# Nanobody mutations at the interface with an Ascomycota protein

Target, a eukaryotic protein from Ascomycota (possibly a single domain): MFLSMLRGRLGFCWKSSVQRLRYYSTKGEQSIAEKLKNAFQPTQLQVEDISGGCGSMYQINITSEAFRGKPLVKQHRMVNEVLQEDIKNMHGLQLVTKSR

Starting nanobody, numbered sequentially along the chain: DVQLQESGGGLVQAGGSLRLSCAASGSLLDAFMRGWWRQAPGKEREFVARINSKGETTLADSVKGRFTISIDSAENTLALQMNRLKPEDTAVYYCFAIEDDFYWGQGTQVTVSS

A model of the two together, with the target as the first chain:
Amino acid sequence: MFLSMLRGRLGFCWKSSVQRLRYYSTKGEQSIAEKLKNAFQPTQLQVEDISGGCGSMYQINITSEAFRGKPLVKQHRMVNEVLQEDIKNMHGLQLVTKSR
Amino acid sequence: DVQLQESGGGLVQAGGSLRLSCAASGSLLDAFMRGWWRQAPGKEREFVARINSKGETTLADSVKGRFTISIDSAENTLALQMNRLKPEDTAVYYCFAIEDDFYWGQGTQVTVSS
């Protein structure tokens, strides 16, 4: 009889097979959205976990007057400052910023 | 560049009050947004309060009715009045401002003992 269990690979995200539908907002999406709302008061905001609910990859679309008159690099830097702790746990971030 | 300096933190008994202040090298009146976030040990930084360019204030649900945010335009300072403090309010409190960039202060420790 075998006494030990084989351990899966580290970093593998089992949530990619979870039956949770992608139509539902995750806690990760909600947390990120609240941070951006409280910093930038966006007129449009879309936060989507594109890693199947694992929280490792996000797509963010944000429109805010805070970005007016600023080059794109600075707009992205400002978002990254708000999300600096969240980004440490991400493998990827697709970020679109608009001023209007 | 804007530099932000917090003050007013310390040790206080539960039920007590503290007033935090944030001095800025740039004009807080011209900022798009400014306010306070906090970080308790082992937790993510969380929003506390903000005031926008129109003077509209927003507070986190956990501090509504207990905390008040204001700007002293003559002193160019942002204040956070914290009343009826609870042990769960223990954290490092950070001032933030958005003007030409996003700025954080260095933080001030607030410790509420039971």

Every structure and outcome here reflects a computed view of the interface, not a laboratory measurement.

## CDR2 and CDR3 at the rim

The first mutant combined T58L and E99R. Binder Thr58 had made no consistent contact, while Glu99 had a backbone hydrogen bond to target Lys70. With this pair, the nanobody ended up binding better in the prediction, and the mutant became the incumbent, the base for further mutations. Leu58 grazed target Asn38, Arg99 kept the backbone bond, and binder Trp104 gained a hydrogen bond to target Glu81. That bond may have helped, but neither mutation could be credited alone.

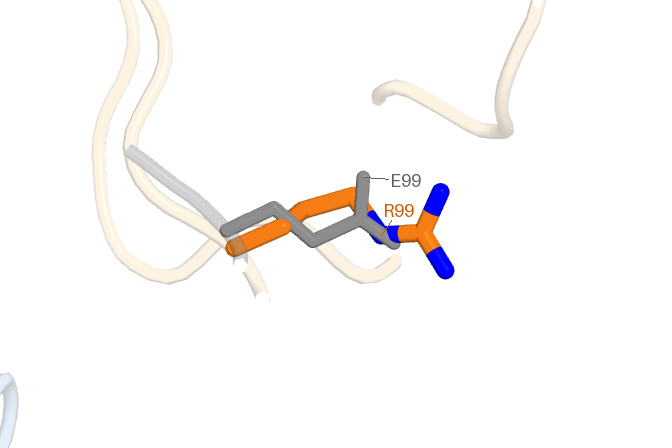
E99R, with the old side chain gray and the new one orange; target residues, blue in other close-ups, are too distant to be drawn. These views use one predicted model apiece and draw its polar contacts as dashes; the text follows the consensus of the predictions, so the two can differ.

## Around target Phe40 and Asn38

F32Y and I98L changed two hydrophobic contacts: binder Phe32 had rested against target Phe40, Glu65 and Ala66, and Ile98 against the same Phe40. Carrying both, the modelled complex appeared far less stable than the incumbent. No reliable pose emerged. The patch may have tolerated an added hydroxyl or altered branching poorly.

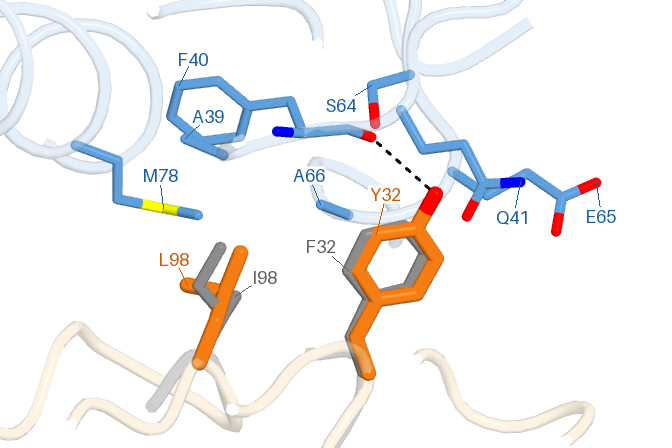
F32Y and I98L beside target Phe40, Glu65, Ala66 and Met78.

F32Y with I98M altered the same two contacts with target Phe40. The predicted call: far worse. The nanobody could not be placed with confidence, so flexible methionine offered no rescue, although the shared tyrosine could have accounted for both results.

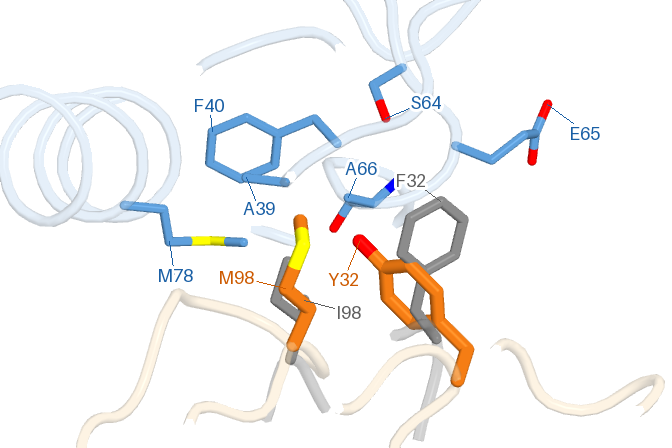
F32Y and I98M laid onto the earlier pose, near target Phe40, Ala66 and Met78.

F32I removed the ring lying against target Phe40, Glu65 and Ala66, while F96W enlarged a residue that had brushed target Ala39. Versus the incumbent, this mutant was predicted to be much the weaker binder. Ile32 reached only Ala66, binder Trp37 lost target Lys35, and binder Phe102 lost target Phe40. Isoleucine probably covered too little surface, and Trp96, only skimming target Asn38 and Ala39, added little.

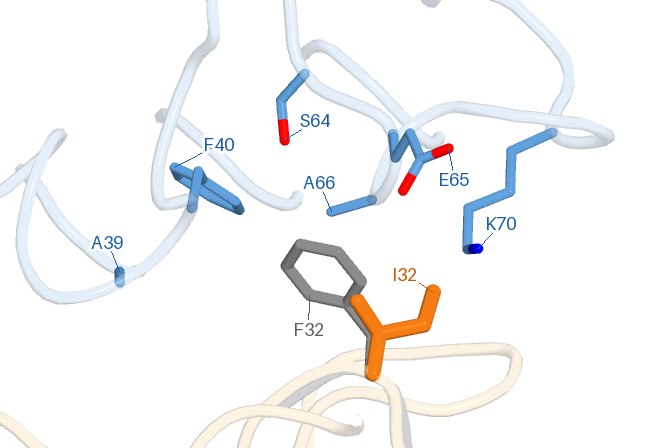
F32I beside target Phe40, Glu65 and Ala66.

R50K and D101N replaced residues that lay against target Gln41 and Lys74, respectively. The mutant's predicted engagement with the target faded sharply, leaving no dependable pose. Arginine's broad hydrogen-bonding group or aspartate's negative charge beside Lys74 may have been missed.

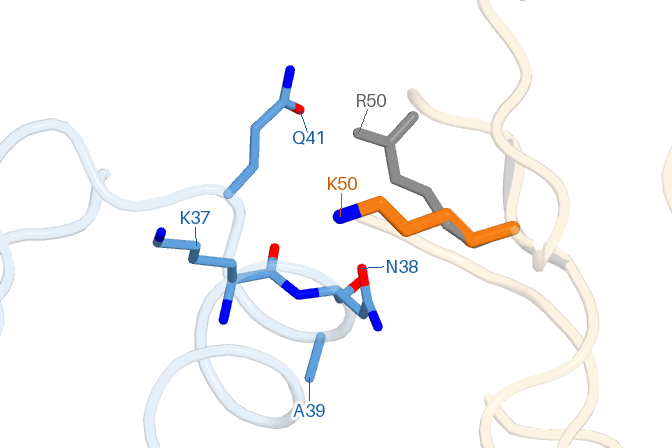
R50K laid onto the earlier pose, near target Lys37, Asn38 and Gln41.

F32I, at the contact with target Phe40, Glu65 and Ala66, was next paired with L58I, where leucine had grazed target Asn38. The nanobody ended up with far worse predicted binding. Ile58 kept the light touch and binder Ile98 gained target Ala66, but Ile32 again held only Ala66, suggesting that the ring's reach mattered.

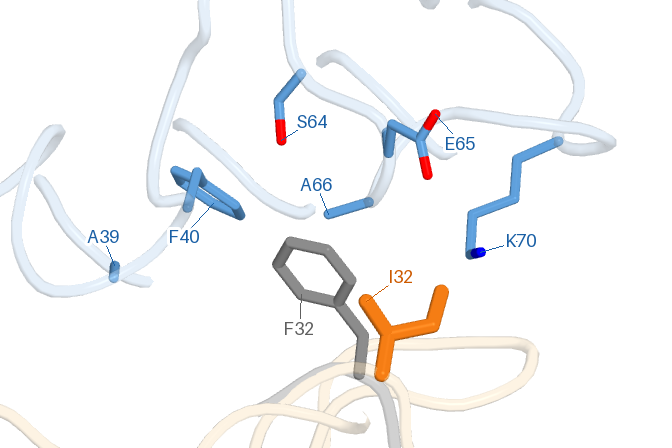
F32I with target Phe40, Ala66 and Lys70.

## The CDR3 face and its neighbours

L58I and D100K changed the light contact with target Asn38 and a residue whose backbone bonded to target Lys74. With these mutations, the computed complex appeared much less stable than the incumbent. Its geometry was uncertain, but the new lysine may have been repelled by target Lys70 and Lys74.

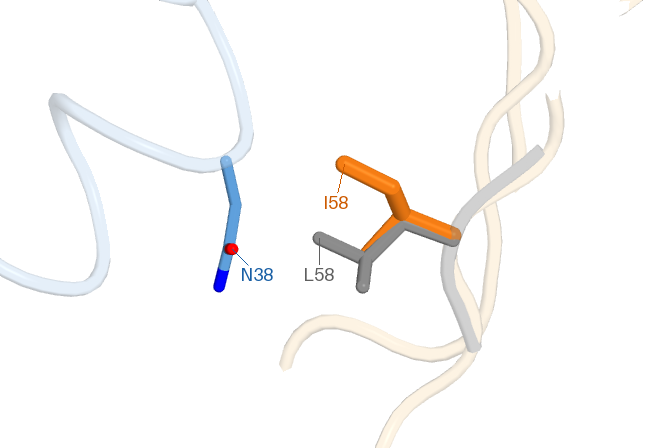
L58I laid onto the earlier pose, beside target Asn38.

F96R and F102Y altered two CDR3 rings. Phe96 had brushed target Ala39, and Phe102 had nestled among target Phe40, Met78, Glu81 and Val82. The computed call: far worse. No trustworthy pose resulted, plausibly because a charge and a hydroxyl are costly to bury against a mostly nonpolar surface.

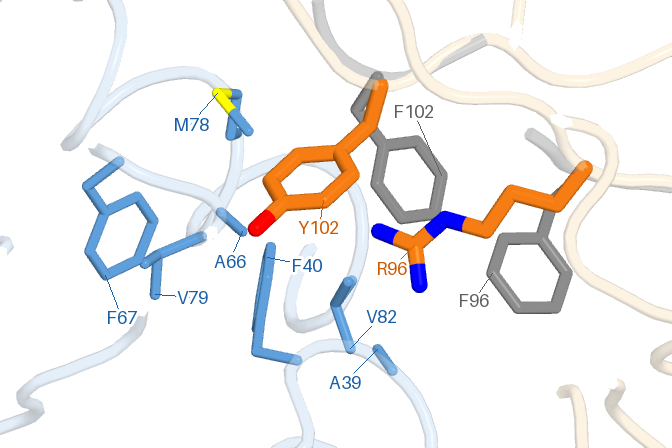
F96R and F102Y laid onto the earlier pose, near target Ala39, Phe40, Met78 and Val82.

F32W and D100W put tryptophans where Phe32 had met target Phe40, Glu65 and Ala66, and where Asp100 had bonded to target Lys74. Against the incumbent, this mutant was expected to bind far more weakly. Its placement was unresolved, so crowding by the larger rings remained a guess.

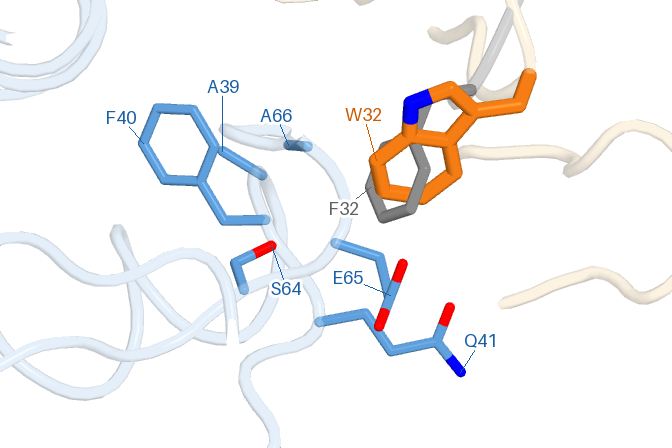
F32W laid onto the earlier pose, near target Phe40, Glu65 and Ala66.

I98V and F102M changed two residues touching target Phe40, the latter also meeting target Met78, Glu81 and Val82. Modelled engagement fell steeply. The pose shifted: Val98 only skimmed target Ala39, Ala66 and Met78, Met102 held only Val82, and binder Gln39 lost its hydrogen bond to target Glu85. Losing both contacts with Phe40 probably unseated the loop.

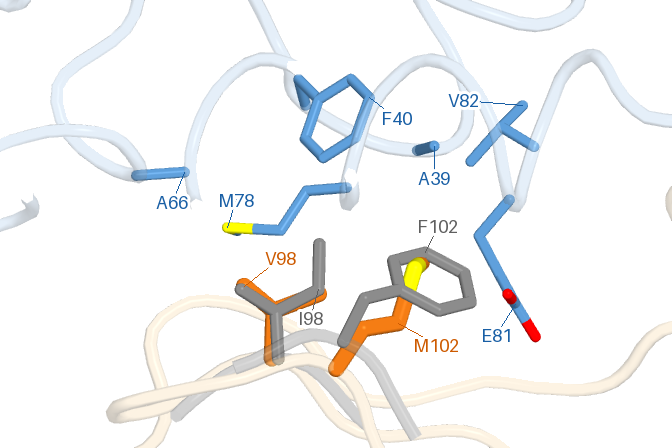
I98V and F102M among target Phe40, Ala66, Met78 and Val82.

## The flank by target Asn38 and Gln41

F32W and L58I revisited the ring on target Phe40, Glu65 and Ala66 and the leucine by target Asn38. The nanobody ended up binding far worse in the prediction. Trp32 kept all three partners and added target Gln41, and Ile58 still grazed Asn38, but binder Asp100 lost its backbone bond to target Lys74. These contacts did not readily explain so large a drop.

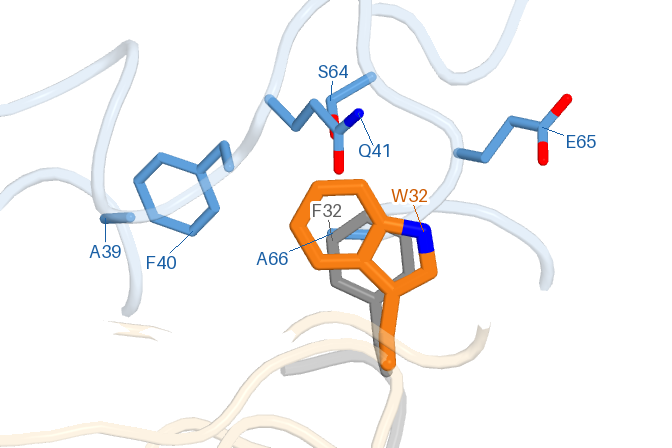
F32W beside target Phe40, Gln41, Glu65 and Ala66.

L58D and D100S replaced the leucine near target Asn38 and the aspartate bonded to target Lys74. Carrying them, the predicted complex looked far less stable than the incumbent and had no well-defined pose. Serine can make the same backbone bond, so aspartate's charge or its influence on loop shape may have mattered.

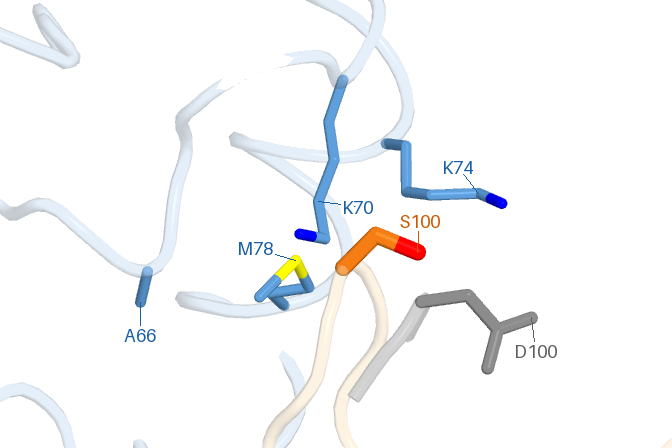
D100S laid onto the earlier pose, near target Lys70 and Lys74.

L58A trimmed the side chain by target Asn38, and D101P replaced an aspartate resting on target Lys74. The predicted call: far worse. Contacts could not be assigned reliably. Proline removes the charge and restricts the backbone, which may have distorted CDR3.

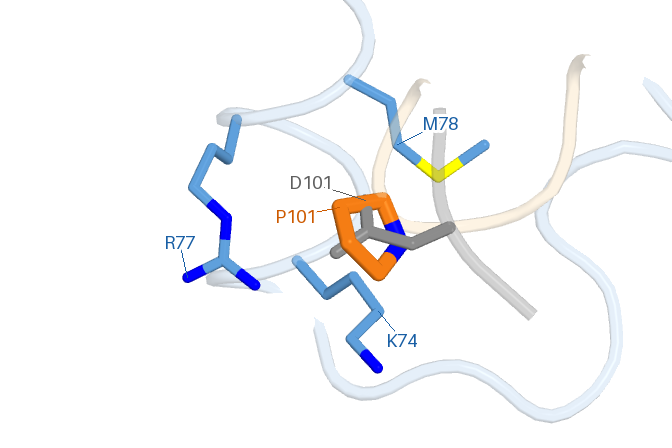
D101P laid onto the earlier pose, near target Lys74, Arg77 and Met78.

M33G removed a side chain lying against target Gln41, and L58H changed the one grazing target Asn38. Versus the incumbent, this was predicted to be the weaker binder. His58 still grazed Asn38 and binder Trp37 gained target Ala39, but Gly33 made no lasting contact and binder Asn52 lost its hydrogen bond to Gln41. Methionine may have helped hold that glutamine in place.

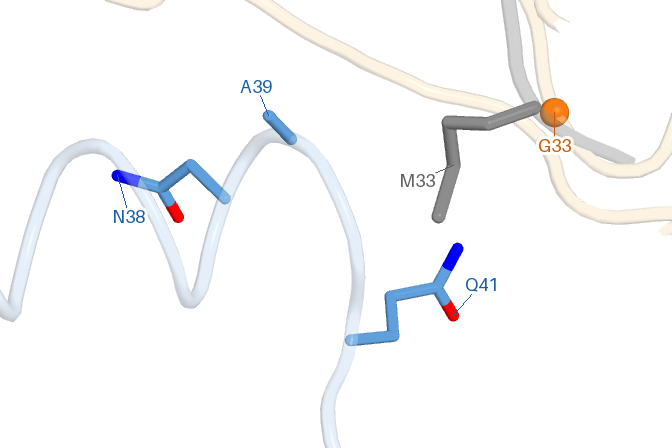
M33G beside target Asn38, Ala39 and Gln41.

## The patch at target Met78 and Val82

F96G removed the ring near target Ala39, while F102Y added a hydroxyl to the ring among target Phe40, Met78, Glu81 and Val82. Predicted engagement weakened greatly, and no credible pose was found. Glycine may have left a cavity, or the hydroxyl may have lacked a partner.

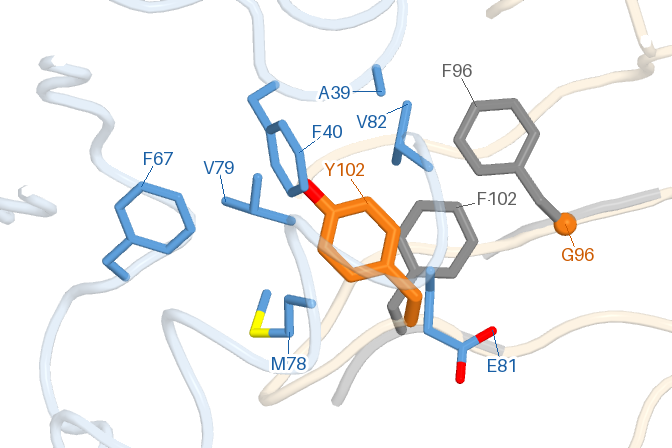
F96G and F102Y laid onto the earlier pose, near target Ala39, Phe40, Met78 and Val82.

L58T restored threonine where leucine had brushed target Asn38, and F102V shrank the residue touching target Phe40, Met78, Glu81 and Val82. The nanobody ended up with better predicted binding, and this mutant became the incumbent. Thr58 had no regular partner, while Val102 kept all four. Binder Trp37 gained target Ala39, and binder Glu44 and Arg50 formed hydrogen bonds to target Ser31 and the target Lys37 backbone, respectively, although binder Trp104 lost its bond to Glu81. Compact valine may have let the surfaces settle closer, but its effect was not isolated.

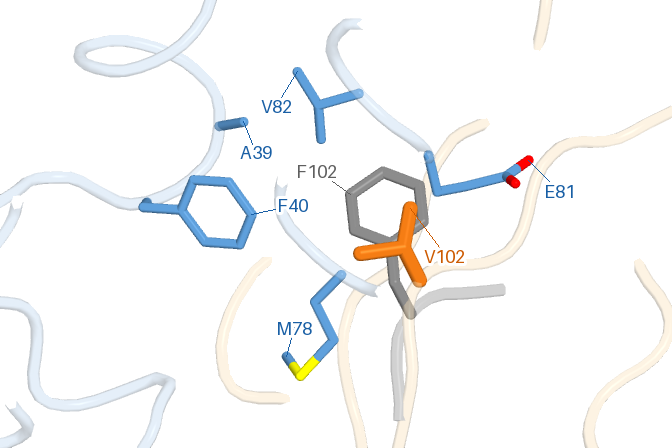
F102V among target Phe40, Met78, Glu81 and Val82.

R99D reversed the charge of a residue now only grazing target Lys70, and V102F returned the ring to valine's four-residue patch. With both, the modelled complex appeared less stable than the incumbent. Asp99 made a backbone bond to Lys70 and Phe102 kept the same partners, but binder Glu44 lost target Ser31 and binder Trp104 no longer rested on target Glu81. This fitted a preference for valine, for arginine, or for both.

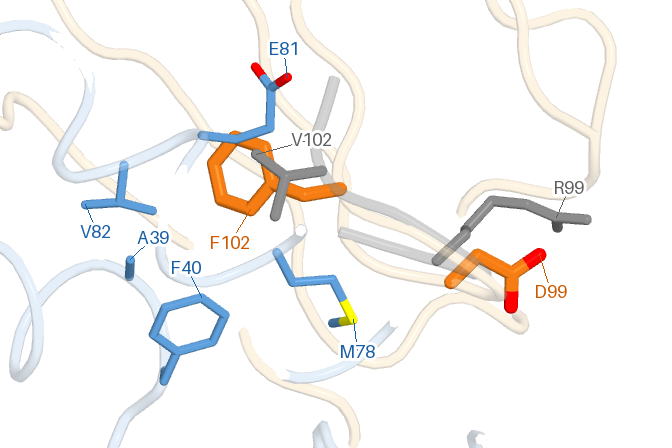
R99D and V102F, with target Phe40, Met78, Glu81 and Val82.

## The target stretch from Lys37 to Gln41

F32R replaced the ring on target Phe40, Glu65 and Ala66. It came with R50L, where arginine had bonded to the backbone of target Lys37 and Asn38 and leaned on Asn38 and Gln41. Against the incumbent, the mutant was predicted to be far the weaker binder. No pose was convincing; a charge on the hydrophobic patch and leucine's inability to make those bonds were both plausible causes.

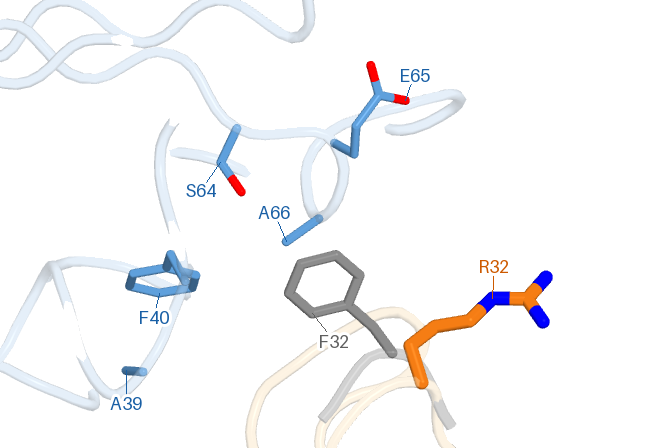
F32R laid onto the earlier pose, near target Phe40, Glu65 and Ala66.

N52F and I98K replaced a hydrogen-bond partner of target Gln41 and a hydrophobic neighbour of target Phe40. Computed engagement dropped sharply, and the binding geometry was unclear. Both mutations probably mismatched their surroundings, with a nonpolar ring at a polar site and a charge at a nonpolar one.

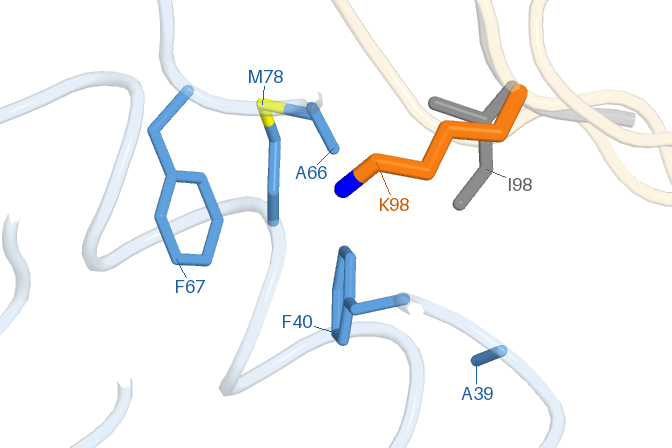
I98K laid onto the earlier pose, near target Phe40, Ala66 and Met78.

## The whole interface

The best design differed from the start only by E99R and F102V. It was predicted to bind far better, with a confidently modelled interface.

Final nanobody: DVQLQESGGGLVQAGGSLRLSCAASGSLLDAFMRGWWRQAPGKEREFVARINSKGETTLADSVKGRFTISIDSAENTLALQMNRLKPEDTAVYYCFAIRDDVYWGQGTQVTVSS

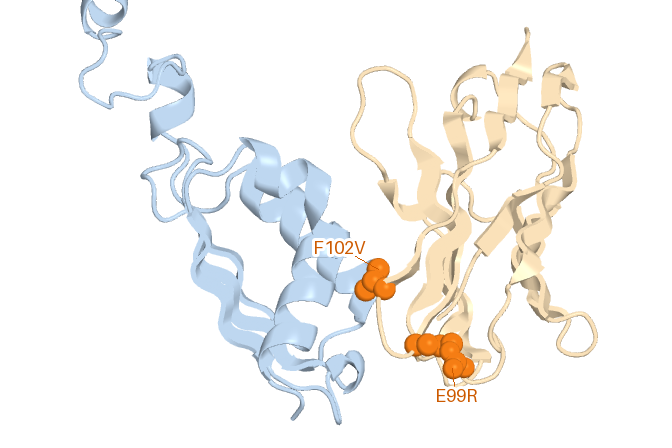
The final complex, with the target pale blue, the binder pale orange and the E99R and F102V side chains as orange spheres.

Because mutations came in pairs, preferences at single positions remained inferences. The predictions favored a hydrophobic cluster around target Phe40: phenylalanine at binder position 32, isoleucine at 98 and compact valine at 102, with binder Phe96 alongside on target Ala39 and Val82.

Around that core, they favored keeping binder Met33, Arg50 and Asn52 against target Gln41, and binder Asp100 and Asp101 beside target Lys74. Binder Arg99 was retained without a clear contact to explain it. The framework also carried the interface, with aromatic Trp37, Phe47 and Trp104 on the target's helices, Glu44 in a salt bridge with target Lys35, and Gln39 and the Arg45 backbone bonded to target Glu85.

The predictions argued against adding charges or hydroxyls to the hydrophobic cluster, resizing binder Phe32, replacing the CDR3 aspartates, or removing the CDR2 side chains that hydrogen-bonded to the target.